Q: Which residue stands out at this site on PatD, a bacterial heterocyst frequency control protein?

A: A phenylalanine on one of the target's helices, with hydrophobic neighbours and acidic residues around it. The structures and binding outcomes here are all computational predictions, with no measurements behind them.

Q: Here is the target: MLPTLHQNAYQKLLTLLRGLREQLDSPNSRVTVIQEKFQQIQQVFQEEVMLLESDELEGTFASHFQSMQTEMHRALRLLGTDILFLRSSKQAATSEQRLAAIRDRVDNSIGFCQAILTFESE

And the starting nanobody: QVQLQESGGGLVQAGGSLRLSCAASGNISNIKSMGWYRQAPGKERELVAGIVLDVLKIYADSVKGRFTISRDNAKNTVYLQMNSLKPEDTAVYYCAVLPNYNLYRAGGNAYWGQGTQVTVSS

Structure prediction before any mutation:
């Protein structure tokens, strides 16, 4: 079970990721709205999630926490790159392929947050 | 290419125990999460237990306290210890490995075993 500060940060991130996921399914979704929602995700990650410390976490979980933070950072960097390439897409088929990839990355990040928020402490 | 070999299913009386095994081989370096799923007749397949990044263990509410997931990294094998079995646990159990963290939406990106039948008689 996570400390309250850690829970609140990851829950905020999860909520924003779900909001982006819904936007990606909207008809006529605009790239600028997708980018704005992603910028909110980046801000919460940088200002709240990356500042979380492992000092008060349980032993085995604490030893892996920095690796999990690094993995989440990498996932968001890759998502940002895919969203950037969506802005440059002019063809419908290419845009749909990029949107599918973006949906997969967002779903992966949601799954990661869910696992962190719901794991069983030993 | 990942190959999964499941074993350990069978017929057991209510209150009994079974241990399922899933051995992974092939190009396993990109695996990020592993899970056990089950599908009863007429129902959708559901996540039973999972491991993310070798550290986060998650369980369905219906099996908490009765089932334990574990992993032997040296053998690339994941186990599901099932104790206090109930007739409602009767299903085909599937092992899956994923190159991502999305255990709750495992689908086209997952590698699946062929399944092993678990039958719990009353």
């Amino acid at each position: 079970m996570l400390p309250t500060l850690h829970q609140n940060a990851y829950q905020k991130l999860l909520t924003l990721l779900r909001g982006l996921r819904e936007q990606l399914d909207s008809p006529n979704s605009r790239v600028t709205v997708i980018q704005e929602k992603f910028q909110q995700i980046q801000q919460v990650f940088q200002e709240e999630v990356m500042l979380l410390e492992s000092d008060e976490l349980e032993g085995t979980f604490a030893s892996h926490f920095q690796s999990m933070q690094t993995e989440m950072h990498r996932a968001l960097r890759l998502l940002g790159t895919d969203i950037l390439f969506l802005r440059s897409s002019k063809q419908a088929a290419t845009s749909e392929q990029r949107l599918a990839a973006i949906r997969d990355r967002v779903d992966n990040s949601i799954g990661f947050c869910q696992a962190i928020l719901t794991f069983e402490s030993e | 290419q990942v190959q999964l070999q499941e074993s350990g299913g069978g017929l057991v009386q209510a209150g009994g125990s079974l241990r399922l095994s899933c051995a992974a081989s092939g190009n396993i370096s990109n695996i990020k999460s592993m899970g056990w799923y089950r599908q009863a007749p007429g129902k959708e397949r559901e996540l039973v237990a999972g491991i993310v990044l070798d550290v986060l263990k998650i369980y369905a509410d219906s099996v908490k306290g009765r089932f334990t997931i574990s992993r032997d990294n040296a053998k690339n094998t994941v186990y599901l210890q099932m104790n206090s079995l109930k007739p409602e646990d009767t299903a085909v159990y599937y092992c899956a490995v994923l190159p991502n963290y999305n255990l709750y939406r495992a689908g086209g990106n997952a590698y699946w075993g062929q399944g092993t039948q678990v039958t719990v008689s009353s």

Numbering is sequential along each chain, with no antibody scheme. How do they meet?

A: The binder's CDR2 lies against that phenylalanine, F112, and the target's F61, H64, M68, A115, I116 and F119, while its backbone hydrogen-bonds to target E120. CDR3 reaches target E71, D107, N108, F112 and Q114. Each round makes replacements in the template, the best binder so far.

Q: Before I order Y101N, in CDR3, does it hurt binding?

A: Yes, predicted binding suffers. Y101 lies against the target's E71, N108 and F112 and hydrogen-bonds to E71 and N108. With asparagine, no reliable pose emerges. A short polar side chain probably covers F112 poorly.

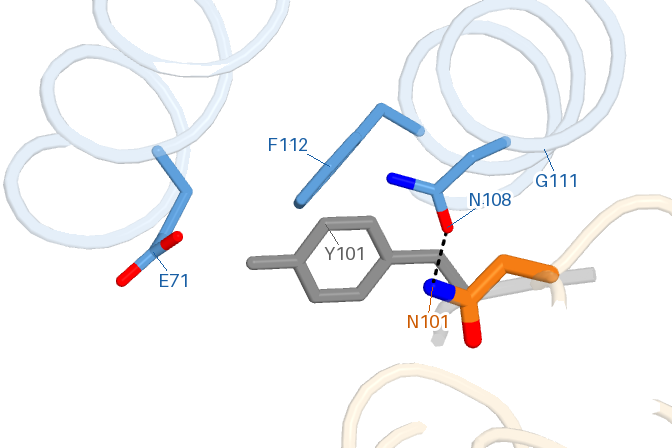
Y101N, with the old side chain in gray, the new in orange, and target E71, N108, G111 and F112 in blue. In every panel, a dashed line is a polar contact in that particular model; some don't hold up in repeat predictions, and the text doesn't count them.

Q: Is N100P with Y101G an upgrade over the template?

A: No, it is a predicted downgrade. N100 normally rests on target N108, but this variant's placement is uncertain. Proline restricts the CDR3 backbone and glycine removes the side chain facing F112, so either could be responsible.

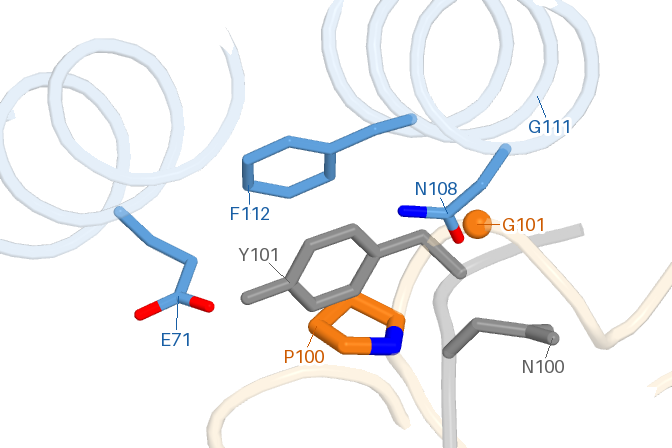
N100P and Y101G near target E71, N108, G111 and F112.

Q: Is the V55F, L56M variant, changed in CDR2, a poorer binder?

A: No, it is predicted to bind far better, and becomes the template. Where valine meets only target H64, F55 also reaches M68. M56 gives up leucine's contact with target F61 but gains F112, keeping M68, A115, I116 and F119. The binder's V52 also picks up F112, and its K57 meets target E122. A larger ring and a flexible methionine plausibly fit this hydrophobic surface more closely, though their shares cannot be separated.

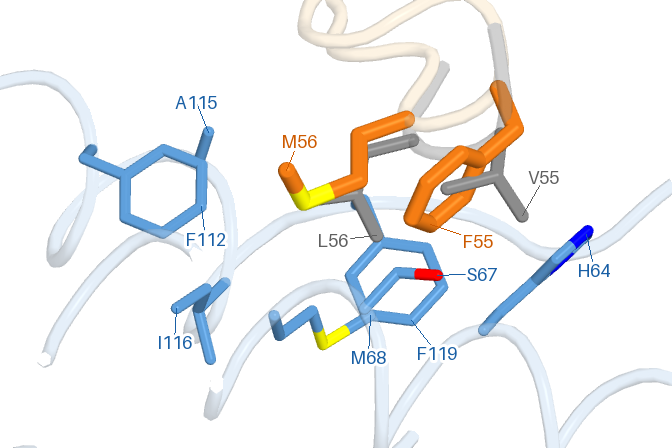
V55F and L56M among target H64, M68, F112, A115, I116 and F119.

Q: Does F55S with N102S raise, lower or preserve binding?

A: It lowers predicted binding sharply. S55 hydrogen-bonds to target H64 in place of the ring's packing on H64 and M68. In CDR3, S102 trades packing on target D107 for hydrogen bonds to the backbone of D107 and N108. Binder V52 and M56 both lose F112, and Y101 loses its bond to E71. The new polar contacts apparently cannot repay these losses.

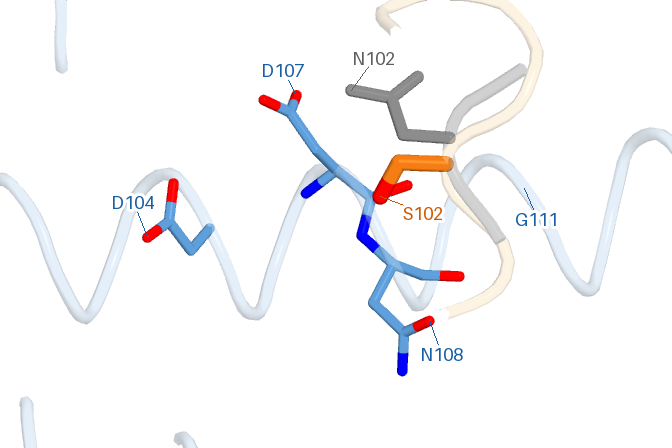
N102S beside target D107, N108 and G111.

Q: Would ordering K57P, in CDR2, cost me any binding?

A: Yes, binding is expected to weaken. Proline keeps the backbone hydrogen bond to target E120 and rests against that residue, but lysine's packing and salt bridge with E122 go. That loss, or a stiffer backbone, may explain it.

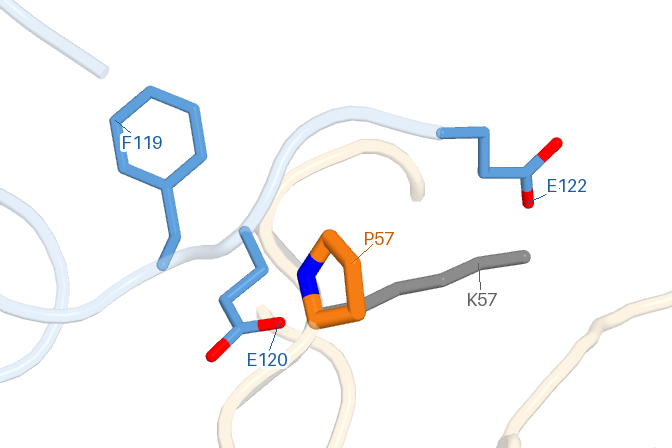
K57P alongside target F119, E120 and E122.

Q: Does F55I improve on the template?

A: No, the prediction makes it a step down. Isoleucine touches target T60 and H64 but misses M68. Binder M56 regains F61, yet it and V52 lose F112. Hydrophobicity alone seems insufficient at 55, where a broad ring can span H64 and M68.

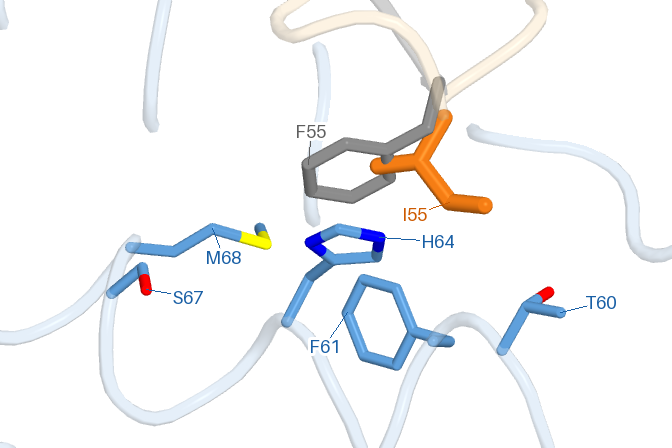
F55I near target T60, F61, H64 and M68.

Q: Does the Y101L variant bind less well?

A: No, it is a better binder in the prediction, and is carried forward. Leucine loses tyrosine's hydrogen bond to target E71 but keeps the packing on E71, N108 and F112 and the backbone bond to N108. Binder K32, in CDR1, now forms a salt bridge with E71, and N102 gains target G111 and a bond to D107's backbone, although V52 and M56 slip off A115. Leucine may cover F112 while leaving E71 free for the lysine.

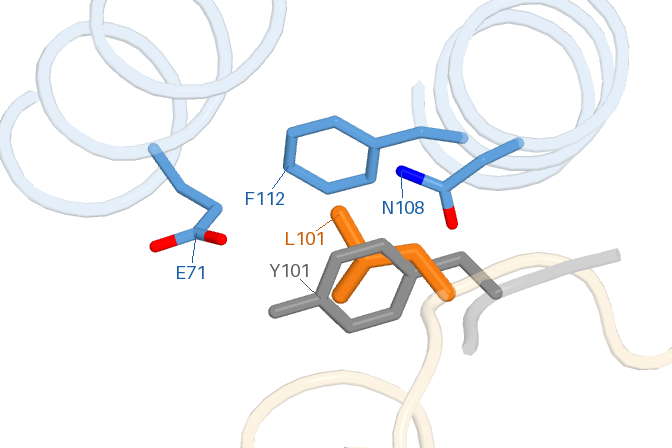
Y101L against target E71, N108 and F112.

Q: Which way does V52I with Y59E move binding?

A: Steeply down, by prediction. In the template's CDR2, V52 touches target F112 and Y59 lies against E120. The variant has no dependable pose, so I can only infer that isoleucine crowds F112, that glutamate repels E120, or both.

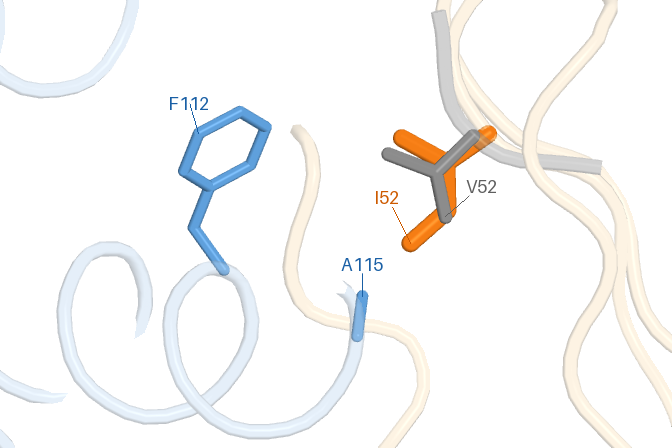
V52I near target F112 and A115.

Q: If F55W with N100S goes on the order sheet, does binding suffer?

A: No, the pair is predicted to help, and joins the template. W55 keeps target H64 and M68, leaves S67, and extends to F61 and F119. Binder M56 recovers A115, while R105 stops packing on target D107. Position 100 only grazes target N108 before and after, so the larger ring is the likelier cause, though it is not tested alone.

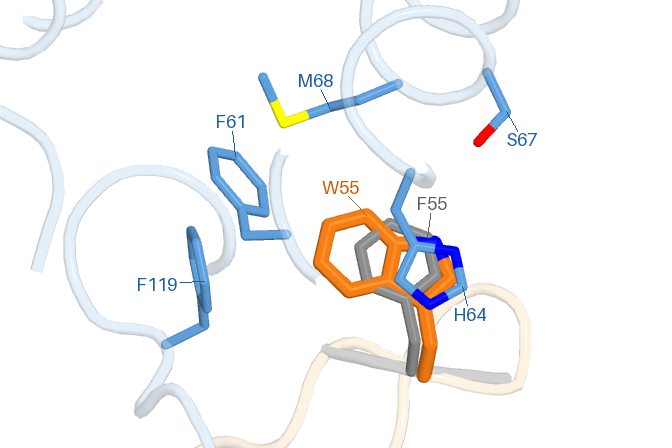
F55W among target F61, H64, S67, M68 and F119.

Q: Is K57R with R105D an upgrade?

A: No, it is a large predicted downgrade. R57 keeps the backbone bond to target E120 and adds a salt bridge with E122. In CDR3, however, D105 puts a negative charge beside target D107, where arginine makes a salt bridge. Binder K32 also loses E71, and V52 moves from F112 to A115. Repulsion is a plausible cause, but the replacements come together.

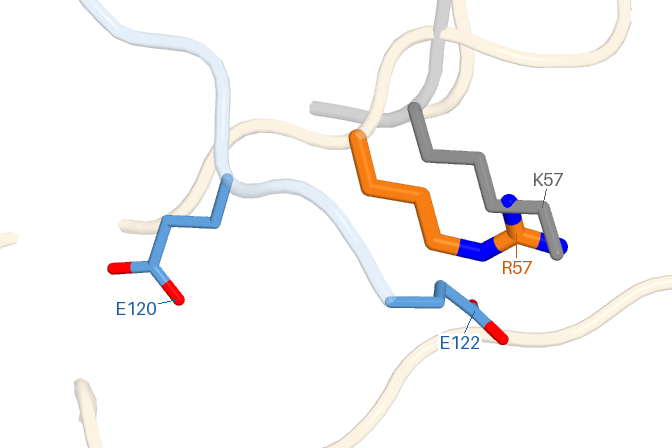
K57R beside target E120 and E122.

Q: Is the V52A, Y104G variant a poorer binder than the template?

A: Yes, far poorer in the prediction. V52 touches target F112, while Y104, in CDR3, lies on Q114 and hydrogen-bonds to T118. Neither smaller residue holds a lasting contact. The binder shifts, with N102 reaching target I110 and R105 reaching R21, while K32 and L53 lose E71. Trimming both side chains probably removes supports that set its position.

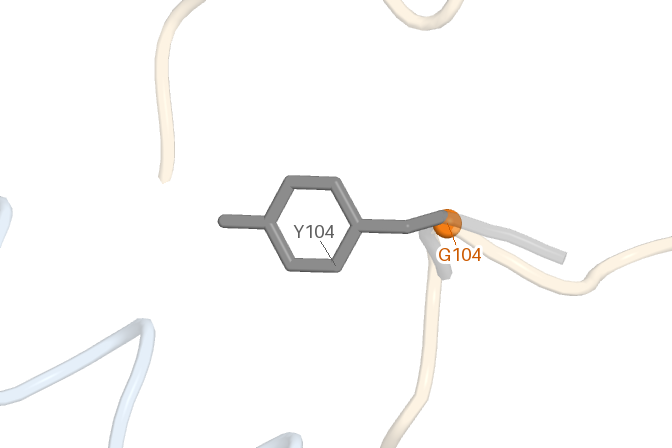
Y104G, with the old binder laid onto the new pose and no target residue near enough to draw.

Q: Does Y104R alone raise, lower or preserve binding?

A: It lowers computed binding. Arginine merely brushes target Q114 and loses the hydrogen bond to T118. Binder V52 gains A115 and R105 packs against D107, without making up the difference. Tyrosine's flat ring and hydroxyl seem better suited here than a long, flexible chain.

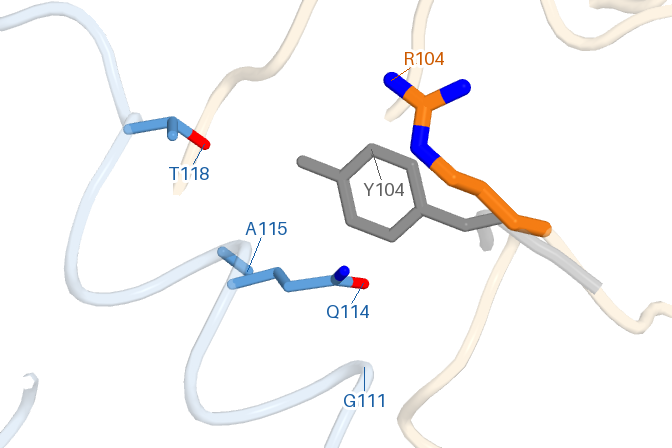
Y104R near target G111, Q114, A115 and T118.

Q: Before I order K57R with I58Y, is there a binding penalty?

A: Yes, a heavy one is predicted. R57 again bridges to target E122. Next door in CDR2, I58 sits against target A115 and F119, whereas Y58 only skims T118, and binder Y104 loses Q114. Tyrosine may be too bulky for that spot, though arginine's part is not isolated.

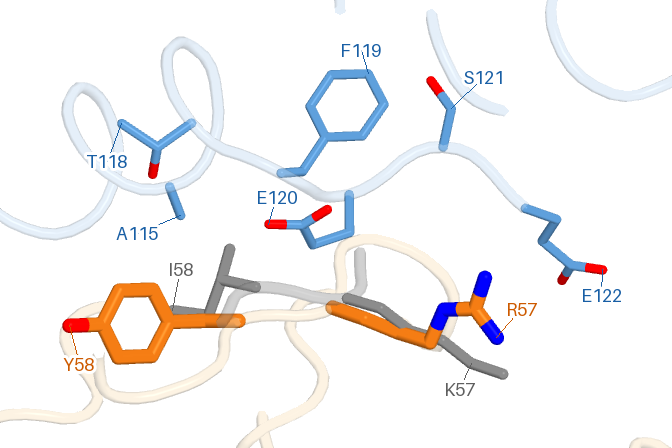
K57R and I58Y near target A115, T118, F119, E120 and E122.

Q: Is L101I a step up from the template?

A: No, it is a big predicted step down. Leucine's fit against target E71, N108 and F112 gives way to an unreliable pose, leaving no contacts to explain the result. Isoleucine is the same size but branches nearer the backbone, which may suit this spot poorly.

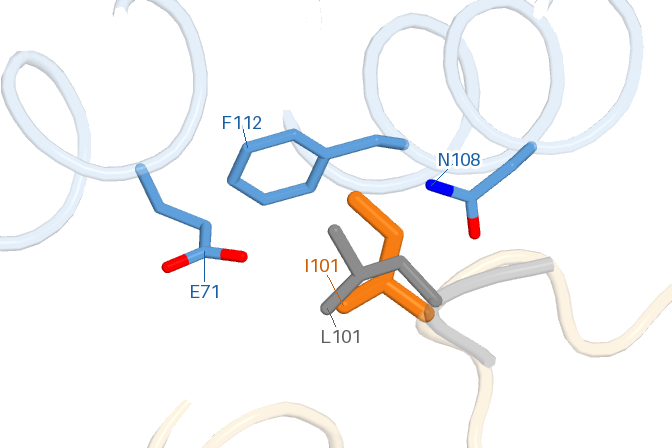
L101I laid onto the earlier design's pose, beside target E71, N108 and F112.

Q: Does the Y59L, Y104I variant bind more weakly?

A: Yes, it is modelled as a poorer binder. L59 still rests on target E120, and the binder's framework K64 gains a salt bridge there. I104 hardly reaches target Q114 and cannot hydrogen-bond to T118. That echoes Y104R and points to position 104, although Y59L may contribute.

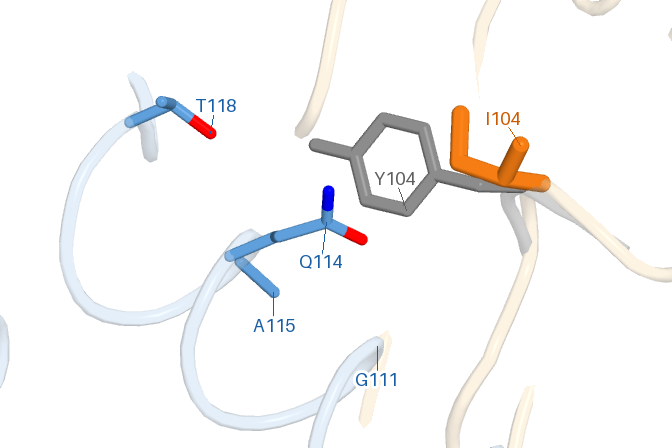
Y104I near target G111, Q114, A115 and T118.

Q: What does I58L with L101F do to binding?

A: It lowers it in the prediction. L58 keeps target A115 and F119, and F101 keeps E71, N108 and F112, along with the backbone bond. Binder Y104 loses Q114, but V52, K64 and R105 gain contacts. These changes do not clearly explain the decline.

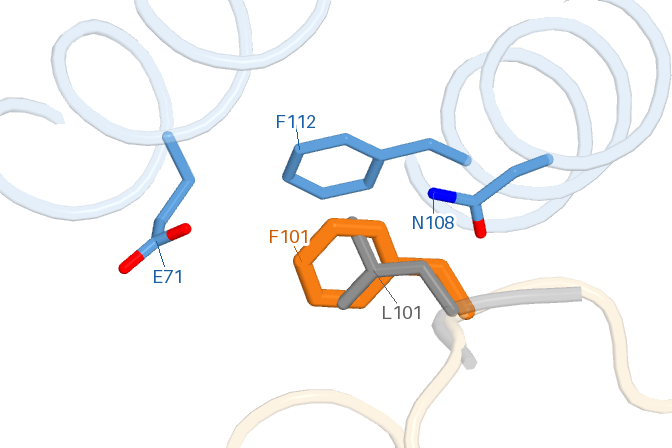
L101F against target E71, N108 and F112.

Q: Would I58S hurt binding if I ordered it?

A: Yes, predicted binding suffers badly. Serine loses target F119 and only grazes A115 and T118. Binder K64 bridges to E120 and R105 packs against D107, but neither compensates. With no other replacement present, this suggests that isoleucine's hydrophobic packing matters greatly.

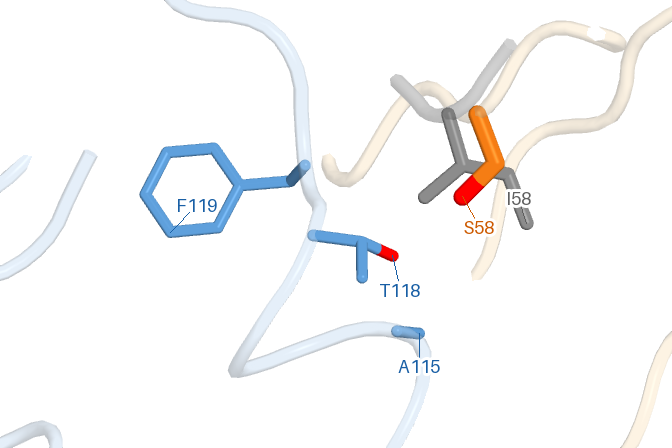
I58S near target A115, T118 and F119.

Q: Which design comes out best overall?

A: The template carrying V55W, L56M, N100S and Y101L. It is predicted to bind far better than the starting nanobody, with a confidently modelled interface.

Its sequence is: QVQLQESGGGLVQAGGSLRLSCAASGNISNIKSMGWYRQAPGKERELVAGIVLDWMKIYADSVKGRFTISRDNAKNTVYLQMNSLKPEDTAVYYCAVLPSLNLYRAGGNAYWGQGTQVTVSS

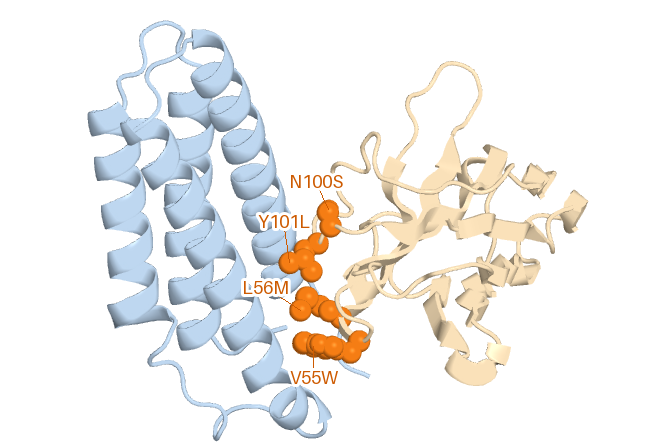
The final complex, with the target in pale blue, the binder in pale orange, and side chains that differ from the start as orange spheres.

Q: So what does this target want from a binder?

A: The predictions favor close hydrophobic packing from CDR2. That means a large aromatic at binder position 55 across target F61, H64, M68 and F119, methionine at 56 reaching F112 and its neighbours, and isoleucine at 58 on A115 and F119. The best design also keeps V52 and L53 against F112, and K57 and Y59 at target E120.

In CDR3, they favor leucine at 101 against target F112, with binder K32 pairing with E71, and tyrosine at 104 for target Q114 and T118. Keeping R105 opposite target D107 looks sensible, although it is only changed as part of a pair.

They disfavor serine at 58, proline at 57, isoleucine at 55, asparagine or isoleucine at 101, and arginine at 104. An acid facing D107 or E120 also looks risky. In these models, an extra salt bridge or hydrogen bond does not rescue a design that gives up its hydrophobic fit.